# Mutating an antibody Fv against a YCII-related domain protein

The starting design is an antibody Fv modelled against a YCII-related domain-containing protein from Actinomycetes, lying across a stretch of loop and helix.

Target sequence: MDDGAAHEPEEWVVLLHTPGPGVDGPIFGDPRFAHHRAFLQSMAERGWLVAAGPFGDAGAEGMTVLRVRGPGAAAEAKRLAEADQSVTQGLLTVRVRPWRVVSQAEPATS

Starting design: VH: EVQLVESGGGLVQPGGSLRLSCAASGYTFTHWYIHWVRQAPGKGLEWVGYNFAKLSTSNYNEKFKGRFTISSDKSKNTAYLQMNSLRAEDTAVYYCSRTHYGPALAYWGQGTLVTVSS VL: DIQMTQSPSSLSASVGDRVTITCRASQALLFGVAWYQQKPGKAPKLLIYSTSNLHTGVPSRFSGSGSGTDFTLTISSLQPEDFATYYCQEENSDEPTFGQGTKVEIK

In silico complex, binder last:
């Protein structure tokens, strides 16, 4: 029996978050942000989370990069991102974008 | 400038009730969580619950549900901890605290002592 | 629920020693930990948030590191004023869980 590694193709999904309409206080101090932390934790538990965080410039905008594998995983990631209660309760908006990675560097070795 | 001042502690008999207050100043009261944390004599820190005044939401450590109620009054910039059916093991210093960097508790009051004994 | 276990429960060290305190979480923490210092009769004081960021006014001899389930607080050169109890807190949930504390005694 050939022990060939059969791999589902990886798909990359970028989530872009902005504050919801009418949000006028600190995002990270709002208790609805706990829902966003729970969402990110669930992405990590699935093995999908690559990186997440706010942009370093002005505004409370942020980005999450997911790398998913398997049939329907990108659609499921979109569904879960849109169902994040921080989004459905209006703290954040989300734009979900598939991302075609054409260049990726290897991590440095030490 | 951020100040939190607890009050309302004291001596109470088992089965009694007590309401603690946390008077907040120096910031926009409705934009931040207020947490209640207690510390029994010689023991560690134990989270009791929080209130978020903007949305009138509260959450509790399951240990205290049914006995403790957390609320706030936006007009007075004050959070409250109502404690009912008090037991000897509820004896502690009670702190209110406010977040800043996310869940980390950056601002603390000096605490108010609750003693439950007959 | 997330459980936080600190070690050691207590330690004694001399001025100038490098001191490390560890905190282990019952599950991986995506958002890290905060560290607090508490002196007798005082409220806790935030030292470090988000694993490695110093709170305003905290001396640079304090540092934090770690990821996953294992986190450390390091005091690079212990000073007499560092006699205190230290607590970690997970930052993953809106229901903060504290470690049980580590008492640091100066010889």
């Amino acid at each position: 029996m050939d022990d060939g590694a059969a791999h589902e193709p990886e798909e990359w999904v970028v989530l872009l978050h902005t504050p919801g309409p009418g949000v006028d206080g600190p995002i990270f101090g709002d208790p609805r942000f706990a829902h966003h932390r729970a969402f990110l934790q669930s992405m990590a538990e699935r093995g999908w989370l690559v990186a997440a965080g706010p942009f370093g410039d002005a505004g409370a905008e942020g980005m999450t990069v997911l790398r998913v594998r398997g049939p329907g995983a990108a659609a499921e990631a979109k569904r879960l991102a849109e169902a994040d209660q921080s989004v459905t309760q209006g703290l954040l908006t989300v734009r979900v974008r598939p991302w075609r990675v054409v260049s990726q560097a290897e991590p440095a070795t030490s | 400038e951020v100040q939190l001042v607890e009050s309302g502690g004291g001596l109470v008999q088992p089965g009694g009730s007590l309401r603690l207050s946390c008077a907040a100043s120096g910031y926009t009261f409705t934009h931040w969580y207020i947490h209640w944390v207690r510390q029994a004599p010689g023991k560690g820190l134990e989270w009791v619950g929080y209130n978020f005044a903007k949305l009138s939401t509260s959450n509790y450590n399951e240990k205290f549900k049914g006995r403790f109620t957390i609320s706030s009054d936006k007009s007075k910039n004050t959070a409250y901890l109502q404690m009912n059916s008090l037991r000897a093991e509820d004896t502690a210093v009670y702190y209110c605290s406010r977040t800043h960097y996310g869940p980390a508790l950056a601002y603390w009051g000096q605490g108010t002592l609750v003693t439950v004994s007959s | 629920d997330i459980q936080m276990t600190q070690s050691p429960s207590s330690l004694s060290a001399s001025v100038g020693d490098r001191v490390t305190i560890t905190c282990r979480a019952s599950q991986a923490l995506l958002f890290g930990v905060a560290w607090y210092q508490q002196k007798p009769g005082k409220a806790p004081k935030l030292l470090i948030y988000s694993t490695s960021n110093l709170h305003t006014g905290v001396p640079s001899r304090f540092s934090g590191s770690g990821s996953g389930t294992d986190f450390t607080l390091t005091i690079s050169s212990l000073q007499p004023e560092d006699f205190a109890t230290y607590y970690c807190q997970e930052e993953n949930s809106d229901e903060p869980t504290f470690g049980q504390g580590t008492k640091v005694e100066i010889k």

H: and L: mark the antibody's heavy and light chains, and unprefixed residues belong to the target. Numbering is sequential along each chain.

The heavy chain's first two binding loops cover the target from Asp24 to Arg32, with a salt bridge between H:Lys54 and Asp24. The light chain meets the helical residues Ala34, Arg37, Leu40 and Gln41, along with Leu49.

All structures and binding outcomes here are computed, not measured. Each candidate is compared with the parent sequence, the best design up to that point.

## H: glycine 102 to methionine, L: alanine 28 to valine

H:Gly102 grazes Phe28, and L:Ala28 grazes Gln41. The candidate underperforms in silico and has no reliable pose. Both mutations add bulk where space may be short.

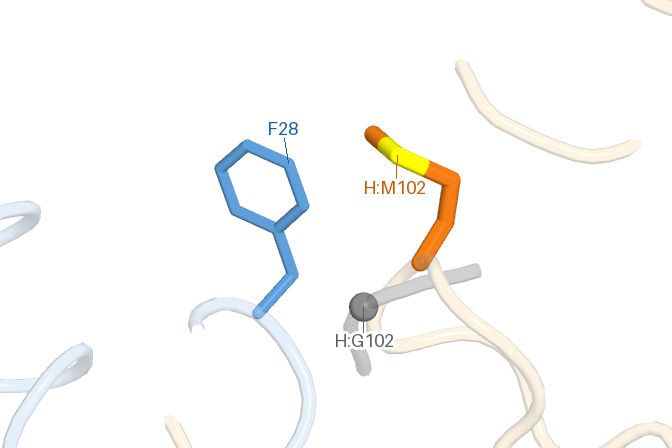
H: glycine 102 to methionine, overlaid on the parent's pose near Phe28, with the old residue gray, the new one orange and the target blue. Only one of the repeated predictions is pictured each time, with dashes for its possible hydrogen bonds; the description keeps to bonds found in a majority of the models.

## H: glycine 102 to valine, L: leucine 30 to arginine, L: phenylalanine 31 to tyrosine

H:Gly102 lies at the edge of Phe28. L:Leu30 rests against Leu40, Gln41 and Leu49, and L:Phe31 against Arg37 and Leu40. Predicted binding is sharply reduced, and the pose becomes uncertain. A charge and a hydroxyl may suit this leucine-rich patch poorly.

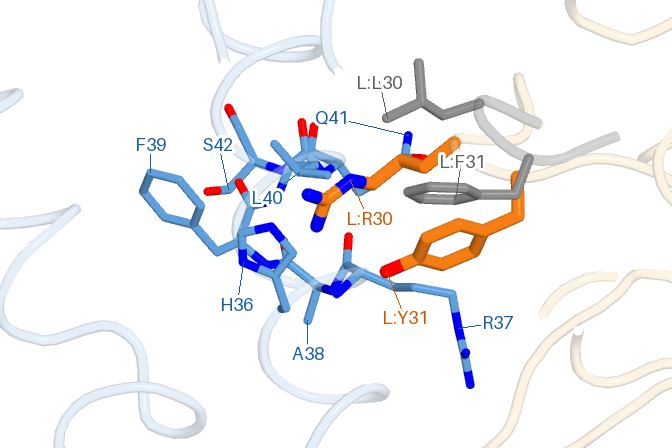
L: leucine 30 to arginine and L: phenylalanine 31 to tyrosine, overlaid on the parent's pose beside Arg37, Leu40 and Gln41.

## H: phenylalanine 52 to tyrosine, L: glutamate 91 to leucine

H:Phe52 lies against Asp30 and Pro31, while L:Glu91 just reaches Arg37. The predicted effect is positive, and this candidate becomes the parent sequence.

H:Tyr52 keeps the Pro31 contact, L:Leu91 still skims Arg37, and L:Asp94 gains a salt bridge to Arg37. Removing a neighbouring acid may favor that pairing, though neither mutation is tested alone.

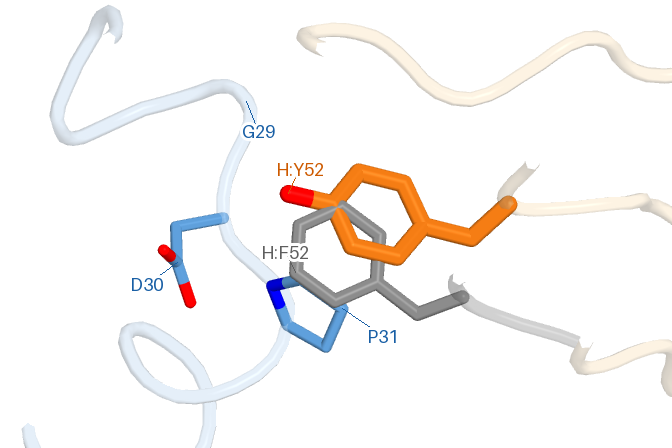
H: phenylalanine 52 to tyrosine beside Gly29, Asp30 and Pro31.

## H: tyrosine 52 to asparagine, L: aspartate 94 to tyrosine

H:Tyr52 sits on Pro31, and L:Asp94 pairs with Arg37. Predicted binding is essentially unchanged, so the parent stays.

H:Asn52 hardly reaches Pro31, and L:Tyr94 trades the salt bridge for packing against Arg37. New contacts may compensate, including a salt bridge from H:Lys54 to Asp30 and a backbone hydrogen bond between L:Leu91 and Arg37.

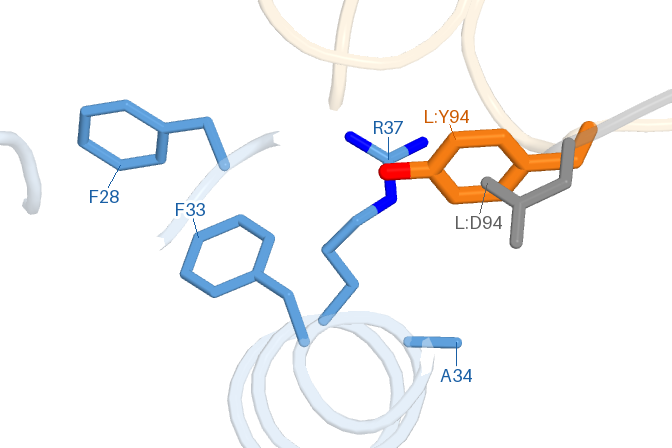
L: aspartate 94 to tyrosine near Phe33, Ala34 and Arg37.

## H: histidine 31 to asparagine, L: leucine 30 to glutamate

H:His31 covers Gly25 and Pro26, and L:Leu30 nestles among Leu40, Gln41, Ala44 and Leu49. The modelled interaction gets much weaker, with no dependable pose. Burying a carboxylate in a largely nonpolar site is a plausible cost, as is losing the histidine ring.

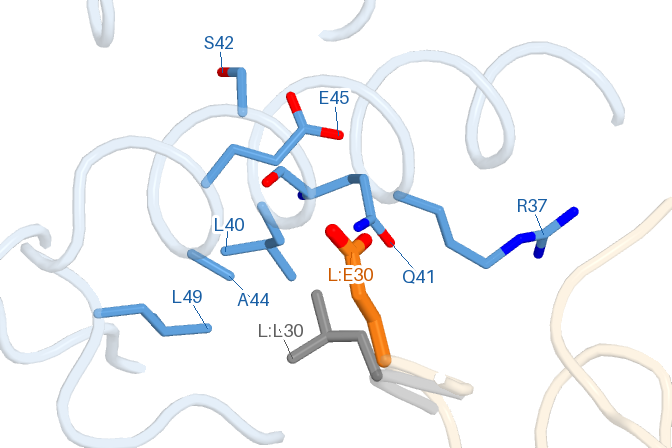
L: leucine 30 to glutamate, overlaid on the parent's pose near Leu40, Gln41, Ala44 and Leu49.

## L: phenylalanine 31 to methionine, L: asparagine 92 to glutamine, L: aspartate 94 to arginine

All three original residues meet Arg37: L:Phe31 also contacts Leu40, L:Asn92 lightly brushes both Arg37 and Gln41, and L:Asp94 supplies the salt bridge. The candidate underperforms badly in silico, and its placement is uncertain. It loses an aromatic ring and may set one arginine against another.

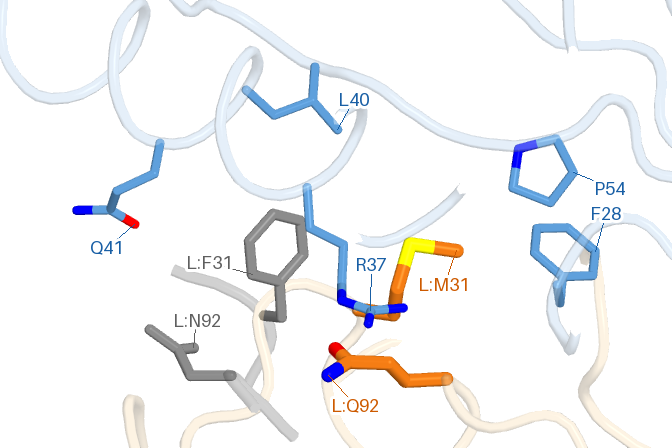
L: phenylalanine 31 to methionine and L: asparagine 92 to glutamine near Arg37, Leu40 and Gln41.

## H: tyrosine 50 to methionine, L: serine 93 to threonine

H:Tyr50 has no consistent target contact, and L:Ser93 only skims Arg37. Predicted binding is improved, and both mutations pass into the parent sequence. Neither new residue adds a contact, and H:Tyr33 loses its packing on Gly29, so the contacts leave the gain unexplained.

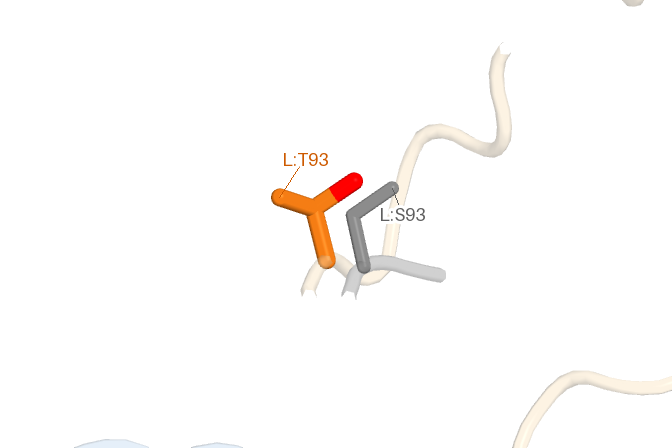
L: serine 93 to threonine, with no target residue close enough to draw.

## H: tyrosine 101 to leucine, L: phenylalanine 31 to tyrosine

H:Tyr101 grazes Phe28, while L:Phe31 spans Arg37 and Leu40. The predicted effect is strongly negative.

H:Leu101 brushes Gly29 instead, and L:Tyr31 keeps Arg37 but loses Leu40. The hydroxyl may shift the ring away from that leucine, although the heavy-chain mutation could also be responsible.

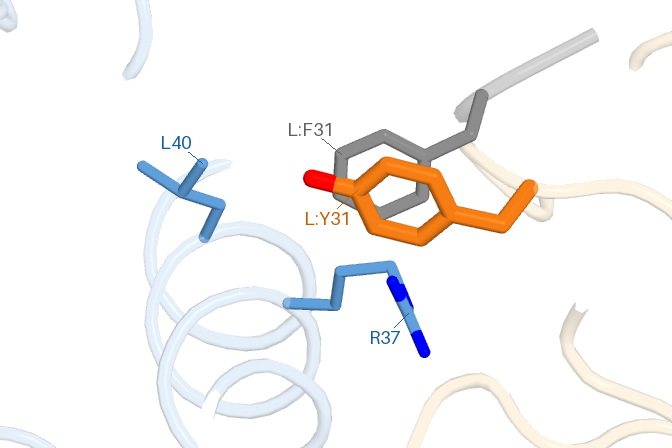
L: phenylalanine 31 to tyrosine beside Arg37 and Leu40.

## H: histidine 100 to glutamate, L: threonine 93 to serine

H:His100 makes no lasting target contact, and L:Thr93 just reaches Arg37. The modelled interaction stays about level, and the parent is kept. H:Glu100 grazes Phe28 and L:Ser93 has no regular contact, which suggests that both positions are peripheral.

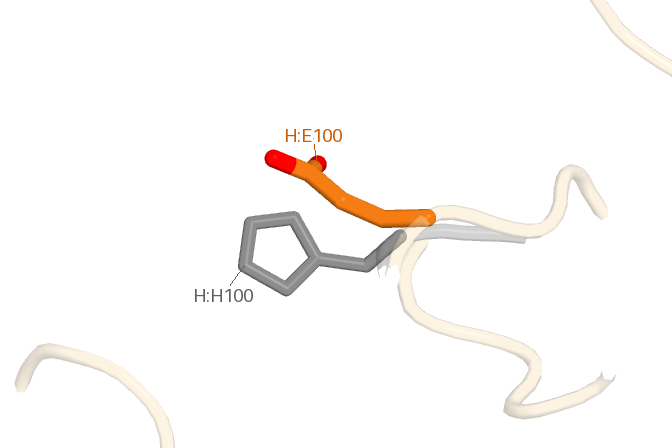
H: histidine 100 to glutamate, with no target residue within drawing range.

## H: proline 103 to alanine, L: phenylalanine 31 to tyrosine, L: aspartate 94 to serine

H:Pro103 brushes Arg37, L:Phe31 lies against Arg37 and Leu40, and L:Asp94 balances the arginine's charge. Predicted binding falls steeply, and no clear pose emerges. Altering three neighbours of Arg37 together may undo its site.

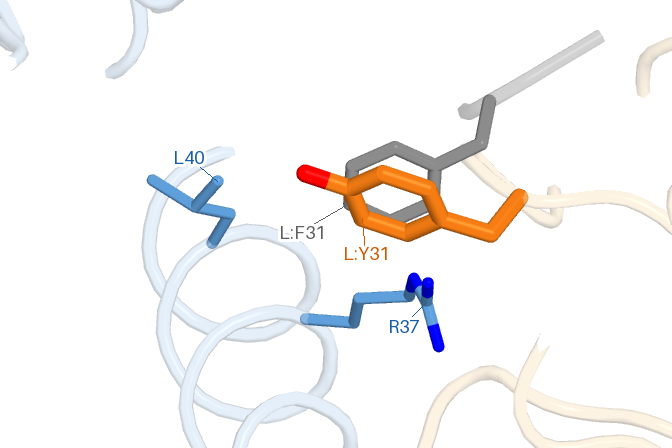
L: phenylalanine 31 to tyrosine next to Arg37 and Leu40.

## H: tyrosine 101 to phenylalanine, L: phenylalanine 31 to valine, L: leucine 91 to tyrosine

H:Tyr101 and L:Leu91 lightly touch Phe28 and Arg37 respectively, while L:Phe31 covers Arg37 and Leu40. In silico, the candidate underperforms by a wide margin and lacks a trustworthy pose. Valine may be too short to replace the ring, and L:Tyr91 may crowd its surroundings.

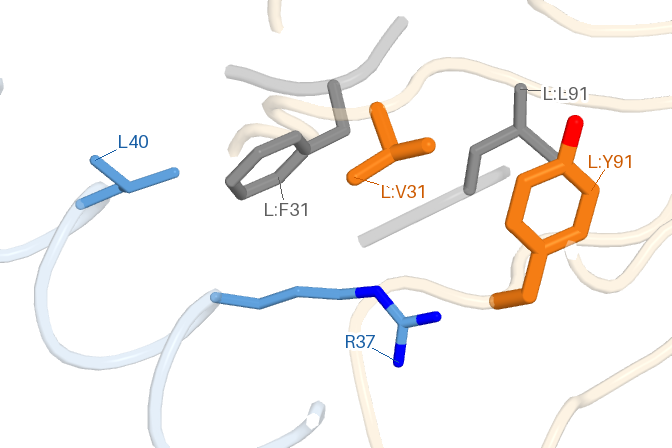
L: phenylalanine 31 to valine and L: leucine 91 to tyrosine near Arg37 and Leu40.

## H: tyrosine 33 to glutamine, H: lysine 54 to glycine, H: histidine 100 to glutamate

H:Tyr33 rests on Pro31, H:Lys54 pairs with Asp24, and H:His100 has no stable target contact. The modelled interaction gets much stronger, making this the new parent sequence.

H:Gln33 keeps Pro31 and hydrogen bonds to the backbone of Gly29. Neither H:Gly54 nor H:Glu100 holds a contact, but H:Met50 gains packing on Pro31, H:Leu55 on Arg32 and H:Pro103 on Arg37. The slimmer side chains may let the heavy chain settle closer, though no single mutation can be credited.

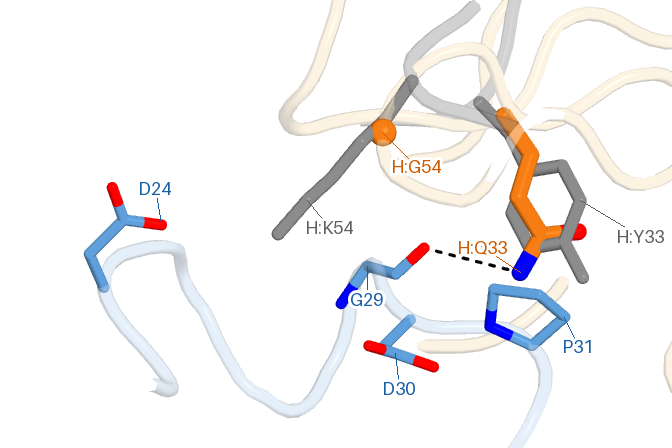
H: tyrosine 33 to glutamine and H: lysine 54 to glycine near Asp24, Gly29, Asp30 and Pro31.

## H: tyrosine 52 to tryptophan, L: phenylalanine 31 to glycine, L: aspartate 94 to leucine

H:Tyr52 now covers Gly29, Asp30 and Pro31. L:Phe31 contacts Arg37 and Leu40, and L:Asp94 touches Ala34 and pairs with Arg37. The predicted effect is heavily negative, leaving the pose unresolved. Arg37 loses both a ring and a counter-charge, and tryptophan may be too bulky for the target loop.

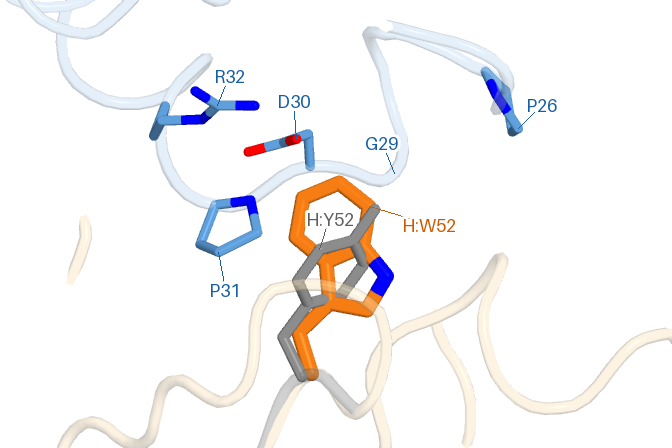
H: tyrosine 52 to tryptophan, overlaid on the parent's pose near Gly29, Asp30 and Pro31.

## L: leucine 30 to methionine, L: phenylalanine 31 to proline, L: asparagine 92 to histidine

L:Leu30 and L:Phe31 cover the patch around Leu40. L:Leu30 and L:Asn92 both hydrogen bond to Gln41, and L:Asn92 also has a backbone hydrogen bond with Arg37. Predicted binding is greatly reduced, without a reliable pose. Proline removes the aromatic ring and may bend the loop that carries position 30.

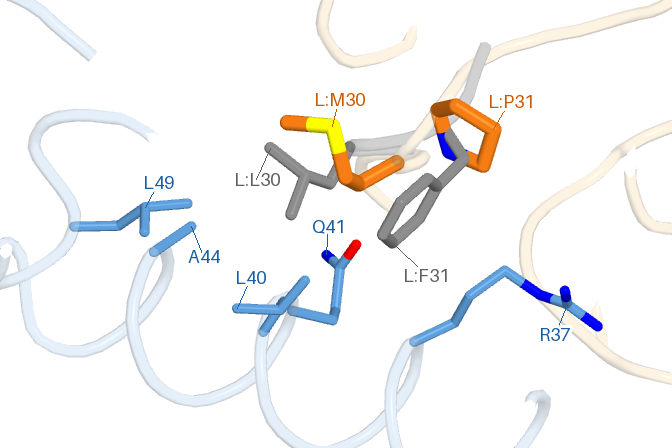
L: leucine 30 to methionine and L: phenylalanine 31 to proline, overlaid on the parent's pose near Arg37, Leu40, Gln41 and Leu49.

## H: tyrosine 52 to histidine, L: phenylalanine 31 to tyrosine, L: asparagine 92 to leucine

H:Tyr52 spans Gly29 to Pro31, L:Phe31 sits on Arg37 and Leu40, and L:Asn92 hydrogen bonds with Arg37 and Gln41. The modelled interaction gets weaker.

H:His52 reaches only Pro31, while L:Tyr31 keeps both contacts. L:Leu92 retains the backbone bond with Arg37 but merely packs against Gln41, and the L:Asp94 salt bridge disappears. These polar losses may contribute to the decline.

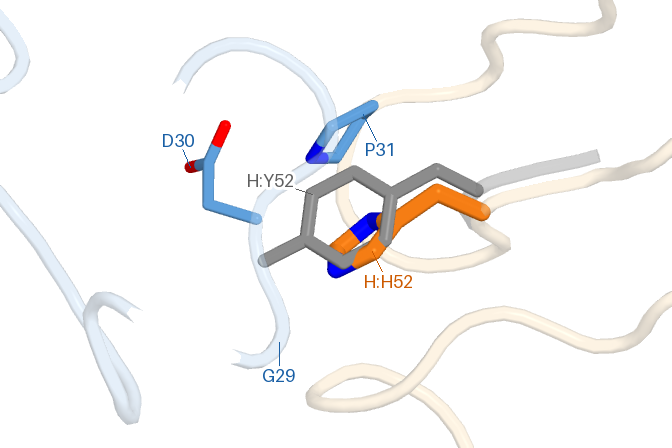
H: tyrosine 52 to histidine beside Gly29, Asp30 and Pro31.

## The resulting design

The best design is the candidate that introduces H:Gln33, H:Gly54 and H:Glu100, and it inherits H:Met50, H:Tyr52, L:Leu91 and L:Thr93. It far outperforms the starting design in silico, with a confidently predicted interface.

Final design: VH: EVQLVESGGGLVQPGGSLRLSCAASGYTFTHWQIHWVRQAPGKGLEWVGMNYAGLSTSNYNEKFKGRFTISSDKSKNTAYLQMNSLRAEDTAVYYCSRTEYGPALAYWGQGTLVTVSS VL: DIQMTQSPSSLSASVGDRVTITCRASQALLFGVAWYQQKPGKAPKLLIYSTSNLHTGVPSRFSGSGSGTDFTLTISSLQPEDFATYYCQELNTDEPTFGQGTKVEIK

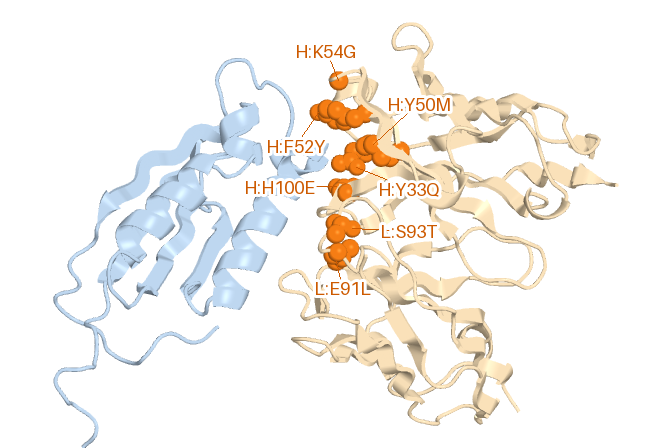
The whole final complex, with the target pale blue, the binder pale orange and side chains that differ from the start as orange spheres.

## What the target wants from a binder

On the helical side, the predictions favor nonpolar side chains around Leu40: L:Leu30 and L:Phe31. Every candidate that replaces either underperforms, even with tyrosine at position 31, though always alongside other mutations. L:Asn92 hydrogen bonds to Gln41, and L:Asp94 offers Arg37 an acid, although a candidate with tyrosine there holds level.

On the loop side, they favor close packing and backbone hydrogen bonding. H:His31 and H:Trp32 cover Pro26, H:Met50 and H:Tyr52 meet Pro31, and H:Gln33 supplies an amide for the Gly29 backbone. The salt bridge to Asp24 appears dispensable.

The predictions argue against charge at L:30, loss of the phenylalanine at L:31, added bulk at H:102 and changes to several partners of Arg37 at once.